# Designing a Nanobody Against a Pseudoalteromonadaceae Transcriptional Regulator

The surface that the nanobody covers on this transcriptional regulator combines helical faces with the loops that follow them, and mixes hydrophobic side chains, charged residues and exposed backbone. Every statement about binding here is inferred from computed structures, and nothing has been measured.

Target sequence: MKNNALKKAINIFGDQTSLSKAIGCSQQNISYWLKTGKVAADKVIPLERATGIPRYEFRPDIFPDDNDNNKRAA

Starting nanobody: QVQLVESGGGLVQAGGSLRLSCAASGRGFSIIITGWFRQAPGKERDIVAAIKIDSGNTYYADSVKGRFTISRDNAKNTVYLQMNSLKPEDTAVYYCNASALSLSTGLFESSWGQGTQVTVSS

Folding the sequences together gives this model.
Amino acid sequence: MKNNALKKAINIFGDQTSLSKAIGCSQQNISYWLKTGKVAADKVIPLERATGIPRYEFRPDIFPDDNDNNKRAA
Amino acid sequence: QVQLVESGGGLVQAGGSLRLSCAASGRGFSIIITGWFRQAPGKERDIVAAIKIDSGNTYYADSVKGRFTISRDNAKNTVYLQMNSLKPEDTAVYYCNASALSLSTGLFESSWGQGTQVTVSS
Repeated sequence: MKNNALKKAINIFGDQTSLSKAIGCSQQNISYWLKTGKVAADKVIPLERATGIPRYEFRPDIFPDDNDNNKRAA
Repeated sequence: QVQLVESGGGLVQAGGSLRLSCAASGRGFSIIITGWFRQAPGKERDIVAAIKIDSGNTYYADSVKGRFTISRDNAKNTVYLQMNSLKPEDTAVYYCNASALSLSTGLFESSWGQGTQVTVSS
């Protein structure tokens, strides 16, 4: 199971420890989210702010894409 | 809030090159990451490349690896995207993004430029 947005965030920061410090969590939290494919809901906005990667890429189940001109795609 | 100004976009033939610039200004922030994102009509905005300002660590999307190079000039507070071997698929509005640490709050804040159009004709 993979979370492509989380992997991008890790790669941007260089490692899990650097990312964890930037968003206020542990490296073990990052490792767990990689395994489950599901970032904790309260860390989605911190991740967006730290990386520019939109919140809907981390958790589309919580934050749908709000640039939707096609109702089927919502 | 950090202010970002993109430049360098335009129309170019396939196989050509462009260099985008992103100049940052503002007070009370330390810019940690600057990235380039792009959005074509009807598509989601996607990350293209990013650079961590202090270390120089870079990230590239697979679709641009080997063709695009992100670089920085810290004296000018400017980040560049050198785009070589351009393809029609690279046609998009390119946005600069800065993730900056607020000196007053210690929290990250994200800022976006207004975008610059890149059009690659076949």

Numbering is sequential along each chain and follows no antibody scheme. At the outset, the binder's CDR1 and CDR2 cover a stretch of the target around K8, N11, I12 and F13. CDR3 reaches the target's F13, A22, R49 and A50, and framework residues F37 and W112 lie against its G52. Each design modifies the incumbent, the best sequence so far, and is compared with it.

## 1. N57H+S99R

Engineered into the starting nanobody, N57H+S99R is predicted to loosen binding. In CDR2, N57 hydrogen-bonds to the backbone of target N11 and I12, whereas histidine keeps only the N11 bond and leans on G14. In CDR3, arginine still touches target A50 but loses the serine's bonds to the R49 and A50 backbone. The pose shifts, and either edit could be responsible.

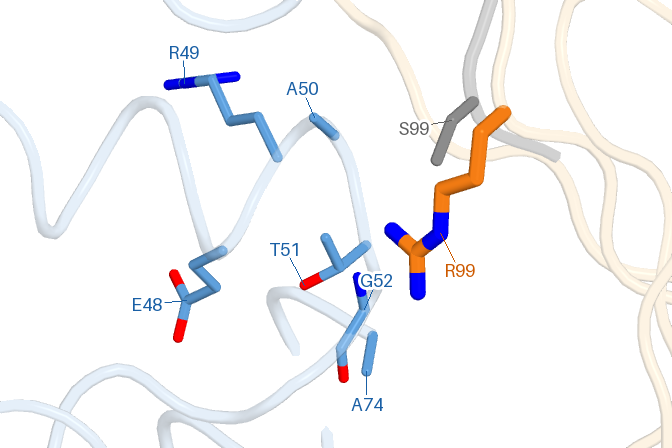
S99R near target R49 and A50, with the old side chain in gray, the new one in orange and target residues in blue. Dashes in these pictures mark polar contacts in a single prediction; the text counts only contacts that most of the models share.

## 2. Y59N

Against the incumbent, Y59N is predicted to be far weaker. The CDR2 tyrosine lies across target K8, N11 and I12, while asparagine merely grazes N11 and G14. The binder moves, and its K52 finds a salt bridge with target D15, but F37 leaves target G52. The broad ring probably helps hold the binder in place.

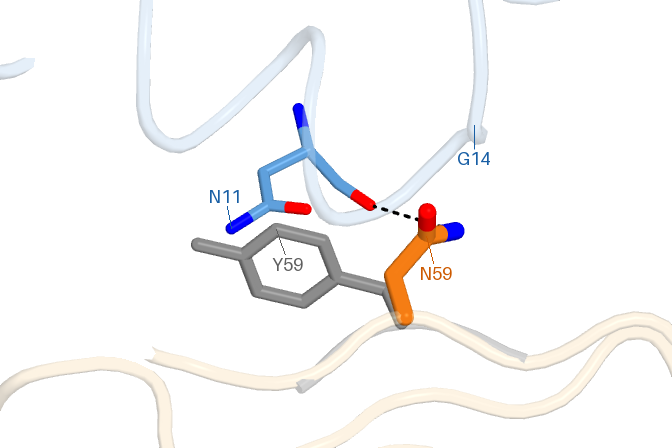
Y59N beside target N11 and G14, with the old binder overlaid on the new pose.

## 3. K52L

As a variant of the incumbent, K52L is computed to be a much weaker binder. The CDR2 lysine rests against target F13, and with leucine no reliable binding geometry emerges. Although leucine looks a natural partner for an aromatic ring, lysine's reach or charge may matter more.

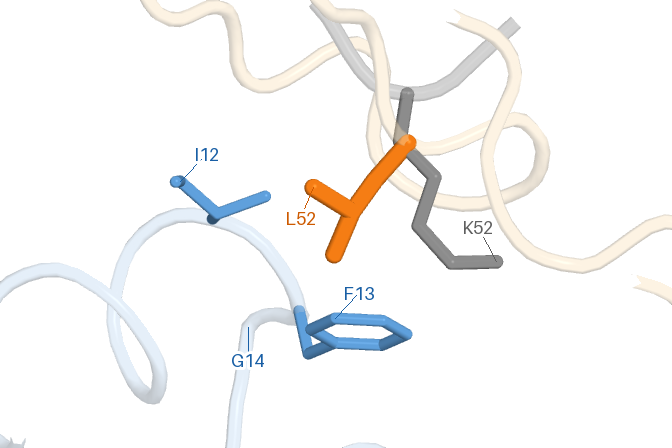
K52L with target I12, F13 and G14.

## 4. Y59F

If Y59F is applied, binding is expected to go down. Phenylalanine touches the same target residues as tyrosine, namely K8, N11 and I12. The hydroxyl seems to contribute something, but the contacts do not show what.

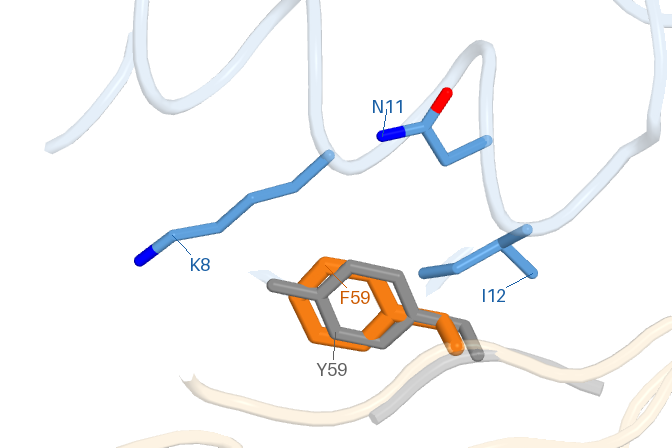
Y59F with target K8, N11 and I12.

## 5. S99D+S110V

Carrying S99D+S110V, the modelled complex appears far less stable than the incumbent. In CDR3, S99 bonds to the backbone of target R49 and A50, and S110 only brushes R49 and G52. The variant cannot be placed with confidence. Aspartate would be a poor partner for backbone carbonyls, but its effect is not separable from the valine's.

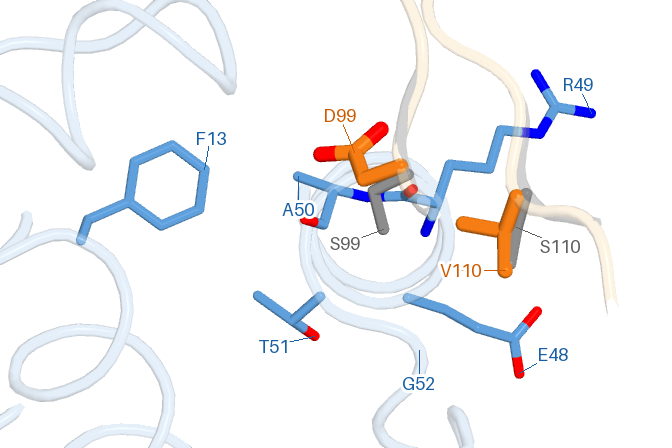
S99D+S110V near target R49, A50 and G52, with the variant overlaid on the earlier pose.

## 6. I33V

I33V gives a better predicted binder and becomes the incumbent. The CDR1 valine keeps the isoleucine's hydrophobic contacts with target I12 and F13, while binder S99 gains a bond to the backbone of target T51. Removing one carbon may let the surfaces settle closer.

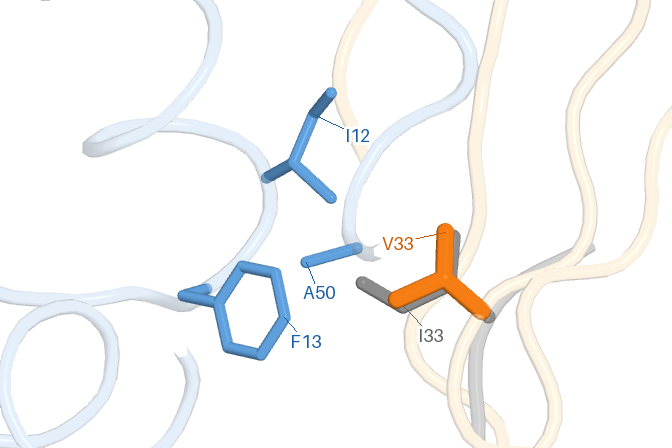
I33V with target I12, F13 and A50.

## 7. S110H

Introduced into the incumbent, S110H greatly loosens predicted binding. Serine now lies against target R49, whereas histidine turns to E48 and bonds to its backbone. Binder W112 loses target G52, and S99 loses its T51 bond. The larger side chain plausibly disturbs the neighbouring fit.

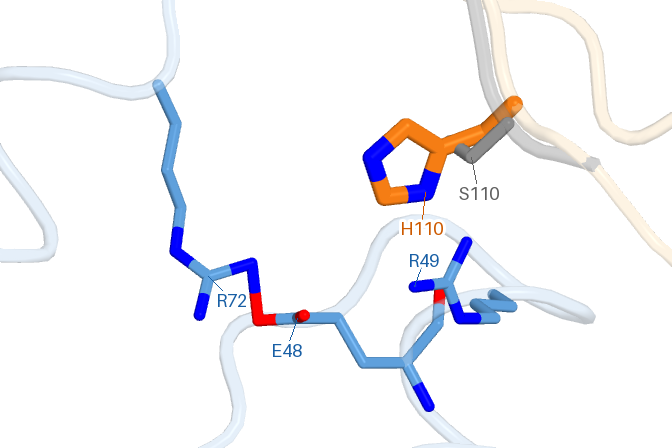
S110H with target E48 and R49.

## 8. S99Y

Relative to the incumbent, S99Y is computed to be weaker. Tyrosine gives up the serine's bonds to the backbone of target R49, A50 and T51 for one to A22, and lies against R49 and A50. Binder F108 gains a backbone bond to R49 but loses its packing against A22 and R49, suggesting that the two rings compete for space.

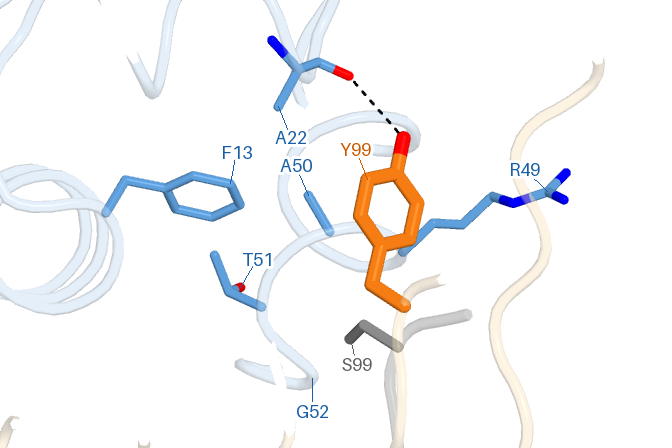
S99Y with target A22, R49, A50 and T51.

## 9. V33E

The V33E variant is predicted to bind far more weakly than the incumbent. Valine sits against target I12 and F13, and with glutamate the binder has no dependable placement. Burying a carboxylate on this hydrophobic pair is probably costly.

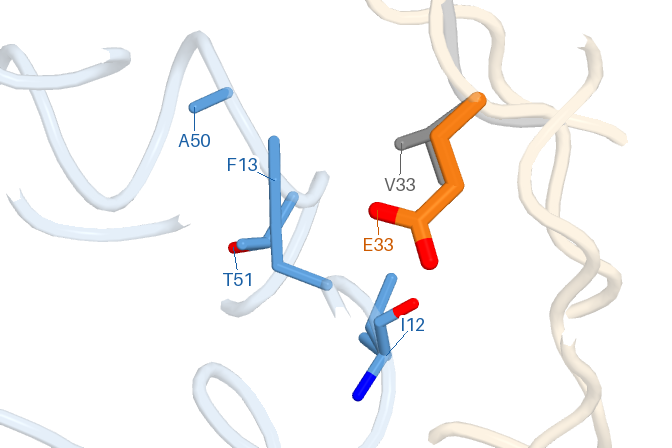
V33E near target I12 and F13, with the variant overlaid on the earlier pose.

## 10. S99N+F108T

With S99N+F108T applied, binding is expected to fall sharply. The pair replaces both the serine that bonds to the target backbone and the CDR3 ring that covers target A22, R49 and A50. No convincing complex results. Lost hydrophobic cover and crowding at position 99 are both possible causes.

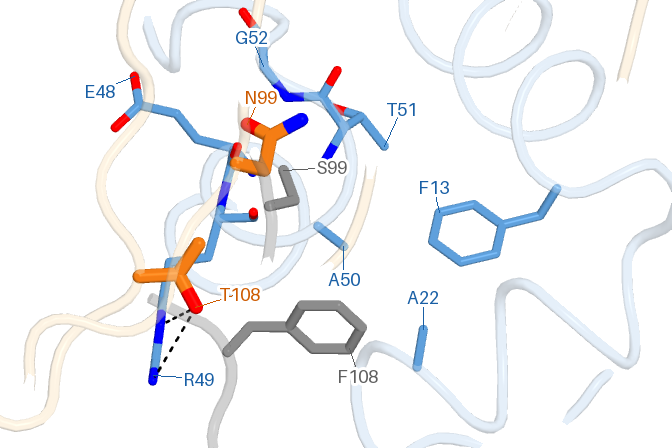
S99N+F108T with target A22, R49, A50 and T51.

## 11. F108M

Carrying F108M, the complex appears more stable in the prediction, and this design becomes the incumbent. Methionine keeps target A22 and A50 but lets go of R49. Binder I32 gains contact with target F13, while I47 leaves K8. A flexible hydrophobic chain may fit the two alanines better than a rigid ring.

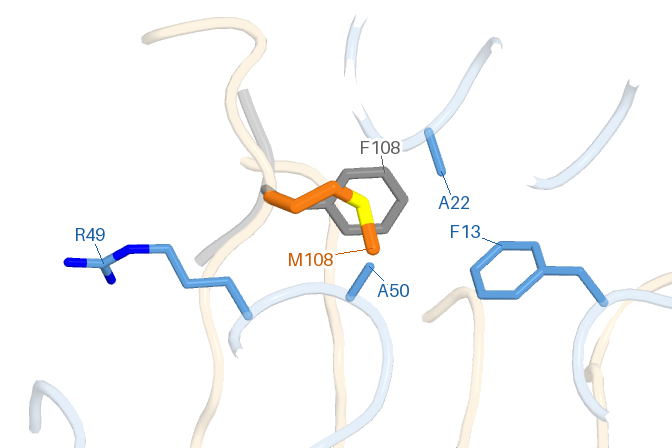
F108M with target F13, A22, R49 and A50.

## 12. N57S

N57S makes a far worse predicted binder. The asparagine's bonds to the backbone of target N11 and I12 disappear, and serine, probably too short to replace them, finds no lasting partner. In the shifted pose, binder D46 forms a salt bridge with target K8, but Y59 leaves K8 and I32 leaves F13.

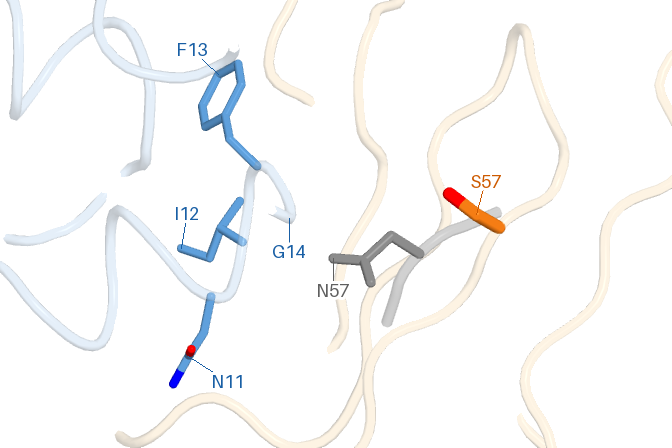
N57S with target N11, I12 and G14.

## 13. S110R

Engineered into the incumbent, S110R is predicted to loosen binding greatly. Arginine keeps the serine's contact with target R49, reaches G52 and bonds to the E48 backbone. As with histidine, binder W112 loses target G52, which again suggests that bulk here displaces a useful framework contact.

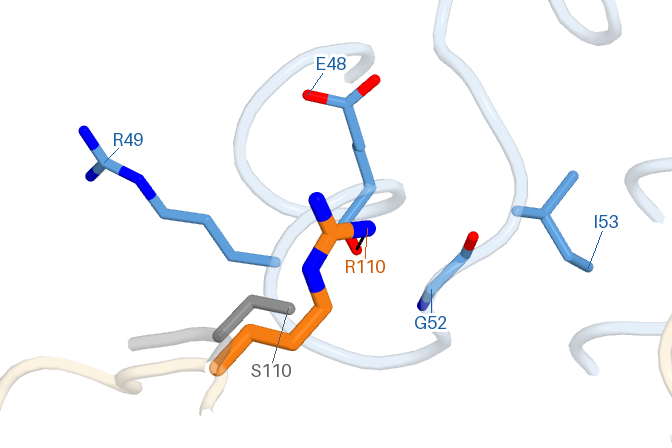
S110R with target E48, R49 and G52.

## 14. A50S

Compared with the incumbent, A50S is computed to be much weaker. The binder's A50, in CDR2, touches target I12, whereas serine bonds to the backbone of N11 and I12. The pose shifts, pulling binder I32 from target F13 and F37 from G52. The hydroxyl seems to gain its bonds at the expense of the wider fit.

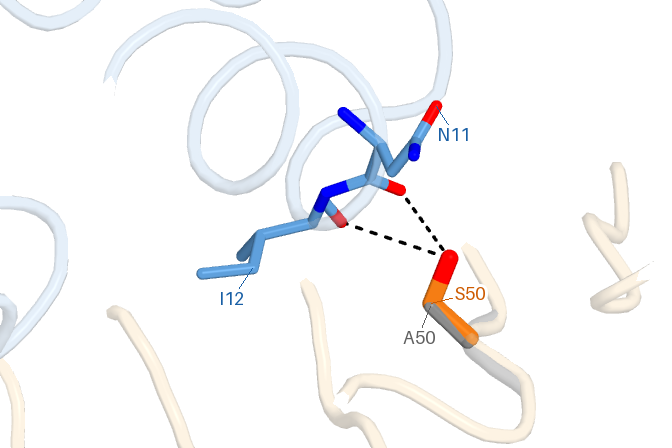
A50S beside target N11 and I12, with the old binder overlaid on the new pose.

## 15. K52V+M108Y

As a variant of the incumbent, K52V+M108Y is a far weaker binder in the prediction. Before the edits, lysine meets target F13 and methionine meets A22 and A50; afterwards the binder's position is uncertain. The result echoes K52L, but neither edit is isolated.

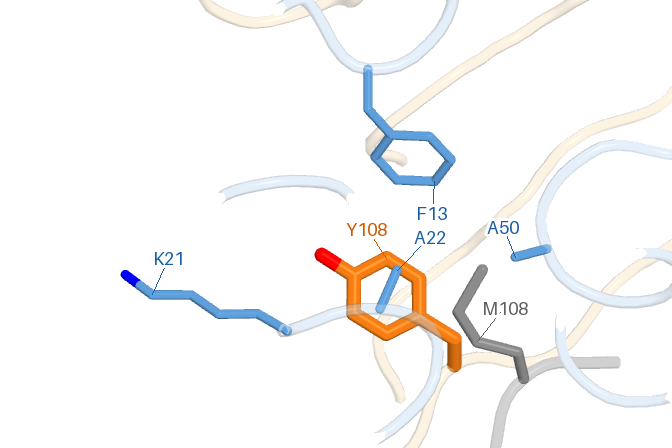
M108Y with target F13, A22 and A50.

## 16. N97H+S99G

If N97H+S99G is applied, binding is expected to go up, and the pair is carried forward. In CDR3, N97 only skims target T51 and G52, whereas histidine rests on both and bonds to the R49 backbone. Glycine gives up the serine's backbone bonds and makes only faint contact, while binder M108 gains R49. Glycine may make room for histidine to take over the bonding, although the edits are not tested separately.

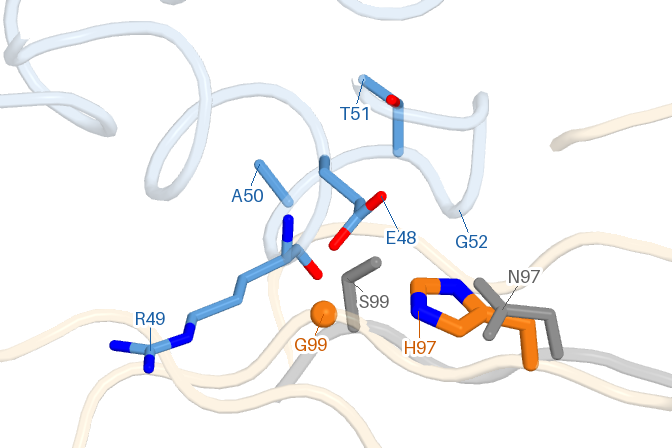
N97H+S99G with target R49, A50, T51 and G52.

## 17. Y59R

Carrying Y59R, the modelled complex appears much less stable than the incumbent. Arginine replaces the ring spanning target K8, N11 and I12, and no trustworthy arrangement is found. It lacks the aromatic face and may also be repelled by K8.

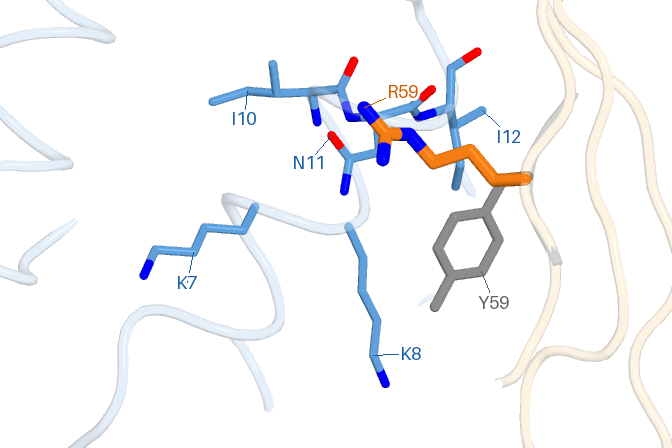
Y59R near target K8, N11 and I12, with the variant overlaid on the earlier pose.

## 18. N57S

N57S, now on the incumbent containing H97 and G99, gives a worse predicted binder. Serine again loses the bonds to the backbone of target N11 and I12, and only brushes G14. The penalty is smaller than in design 12, and this time the pose holds.

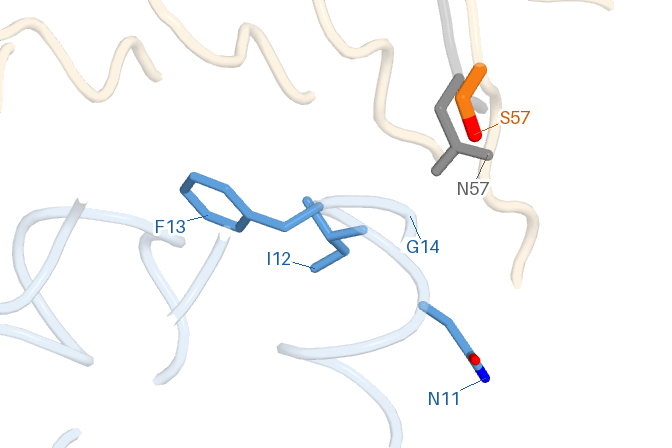
N57S with target N11, I12, F13 and G14.

## 19. N57Y+S110K

Built into the incumbent, N57Y+S110K is predicted to loosen binding severely. Tyrosine removes the amide that bonds to target N11 and I12, and lysine puts a long, positive side chain where serine meets target R49. The binding mode is unresolved. Earlier designs make both edits suspect, but their shares are unknown.

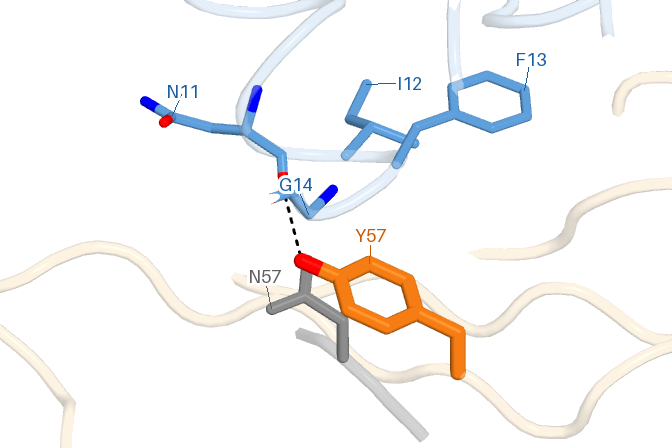
N57Y with target N11, I12 and G14.

## What the target asks of a binder

The best design overall is design 16, which carries I33V+N97H+S99G+F108M. It is predicted to bind far better than the starting nanobody, with a confidently modelled interface.

Final nanobody: QVQLVESGGGLVQAGGSLRLSCAASGRGFSIIVTGWFRQAPGKERDIVAAIKIDSGNTYYADSVKGRFTISRDNAKNTVYLQMNSLKPEDTAVYYCHAGALSLSTGLMESSWGQGTQVTVSS

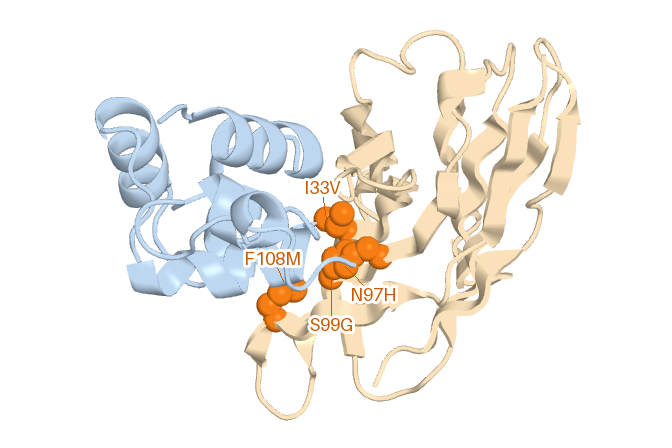
The final complex, with the target in pale blue, the binder in pale orange and the side chains that differ from the start as orange spheres.

Around target I12 and F13, the predictions favor small nonpolar binder residues, V33 and A50, together with the long side chain of K52. N57 supplies an amide for the backbone of target N11 and I12. Position 59 is best served by tyrosine lying across target K8, N11 and I12, and even phenylalanine falls short.

Around target A22 and R49 to G52, the predictions favor a flexible hydrophobic M108 and the combination of H97 with G99, in which histidine bonds to the target backbone. A small S110 appears to leave room for W112 to rest, alongside F37, on target G52.

The predictions disfavor charge at binder position 33, a hydroxyl at 50, branched hydrophobic residues at 52, replacement of N57 or Y59, and bulk at 99 or 110. A new hydrogen bond or salt bridge is no assurance of better predicted binding when it comes at the cost of the existing fit.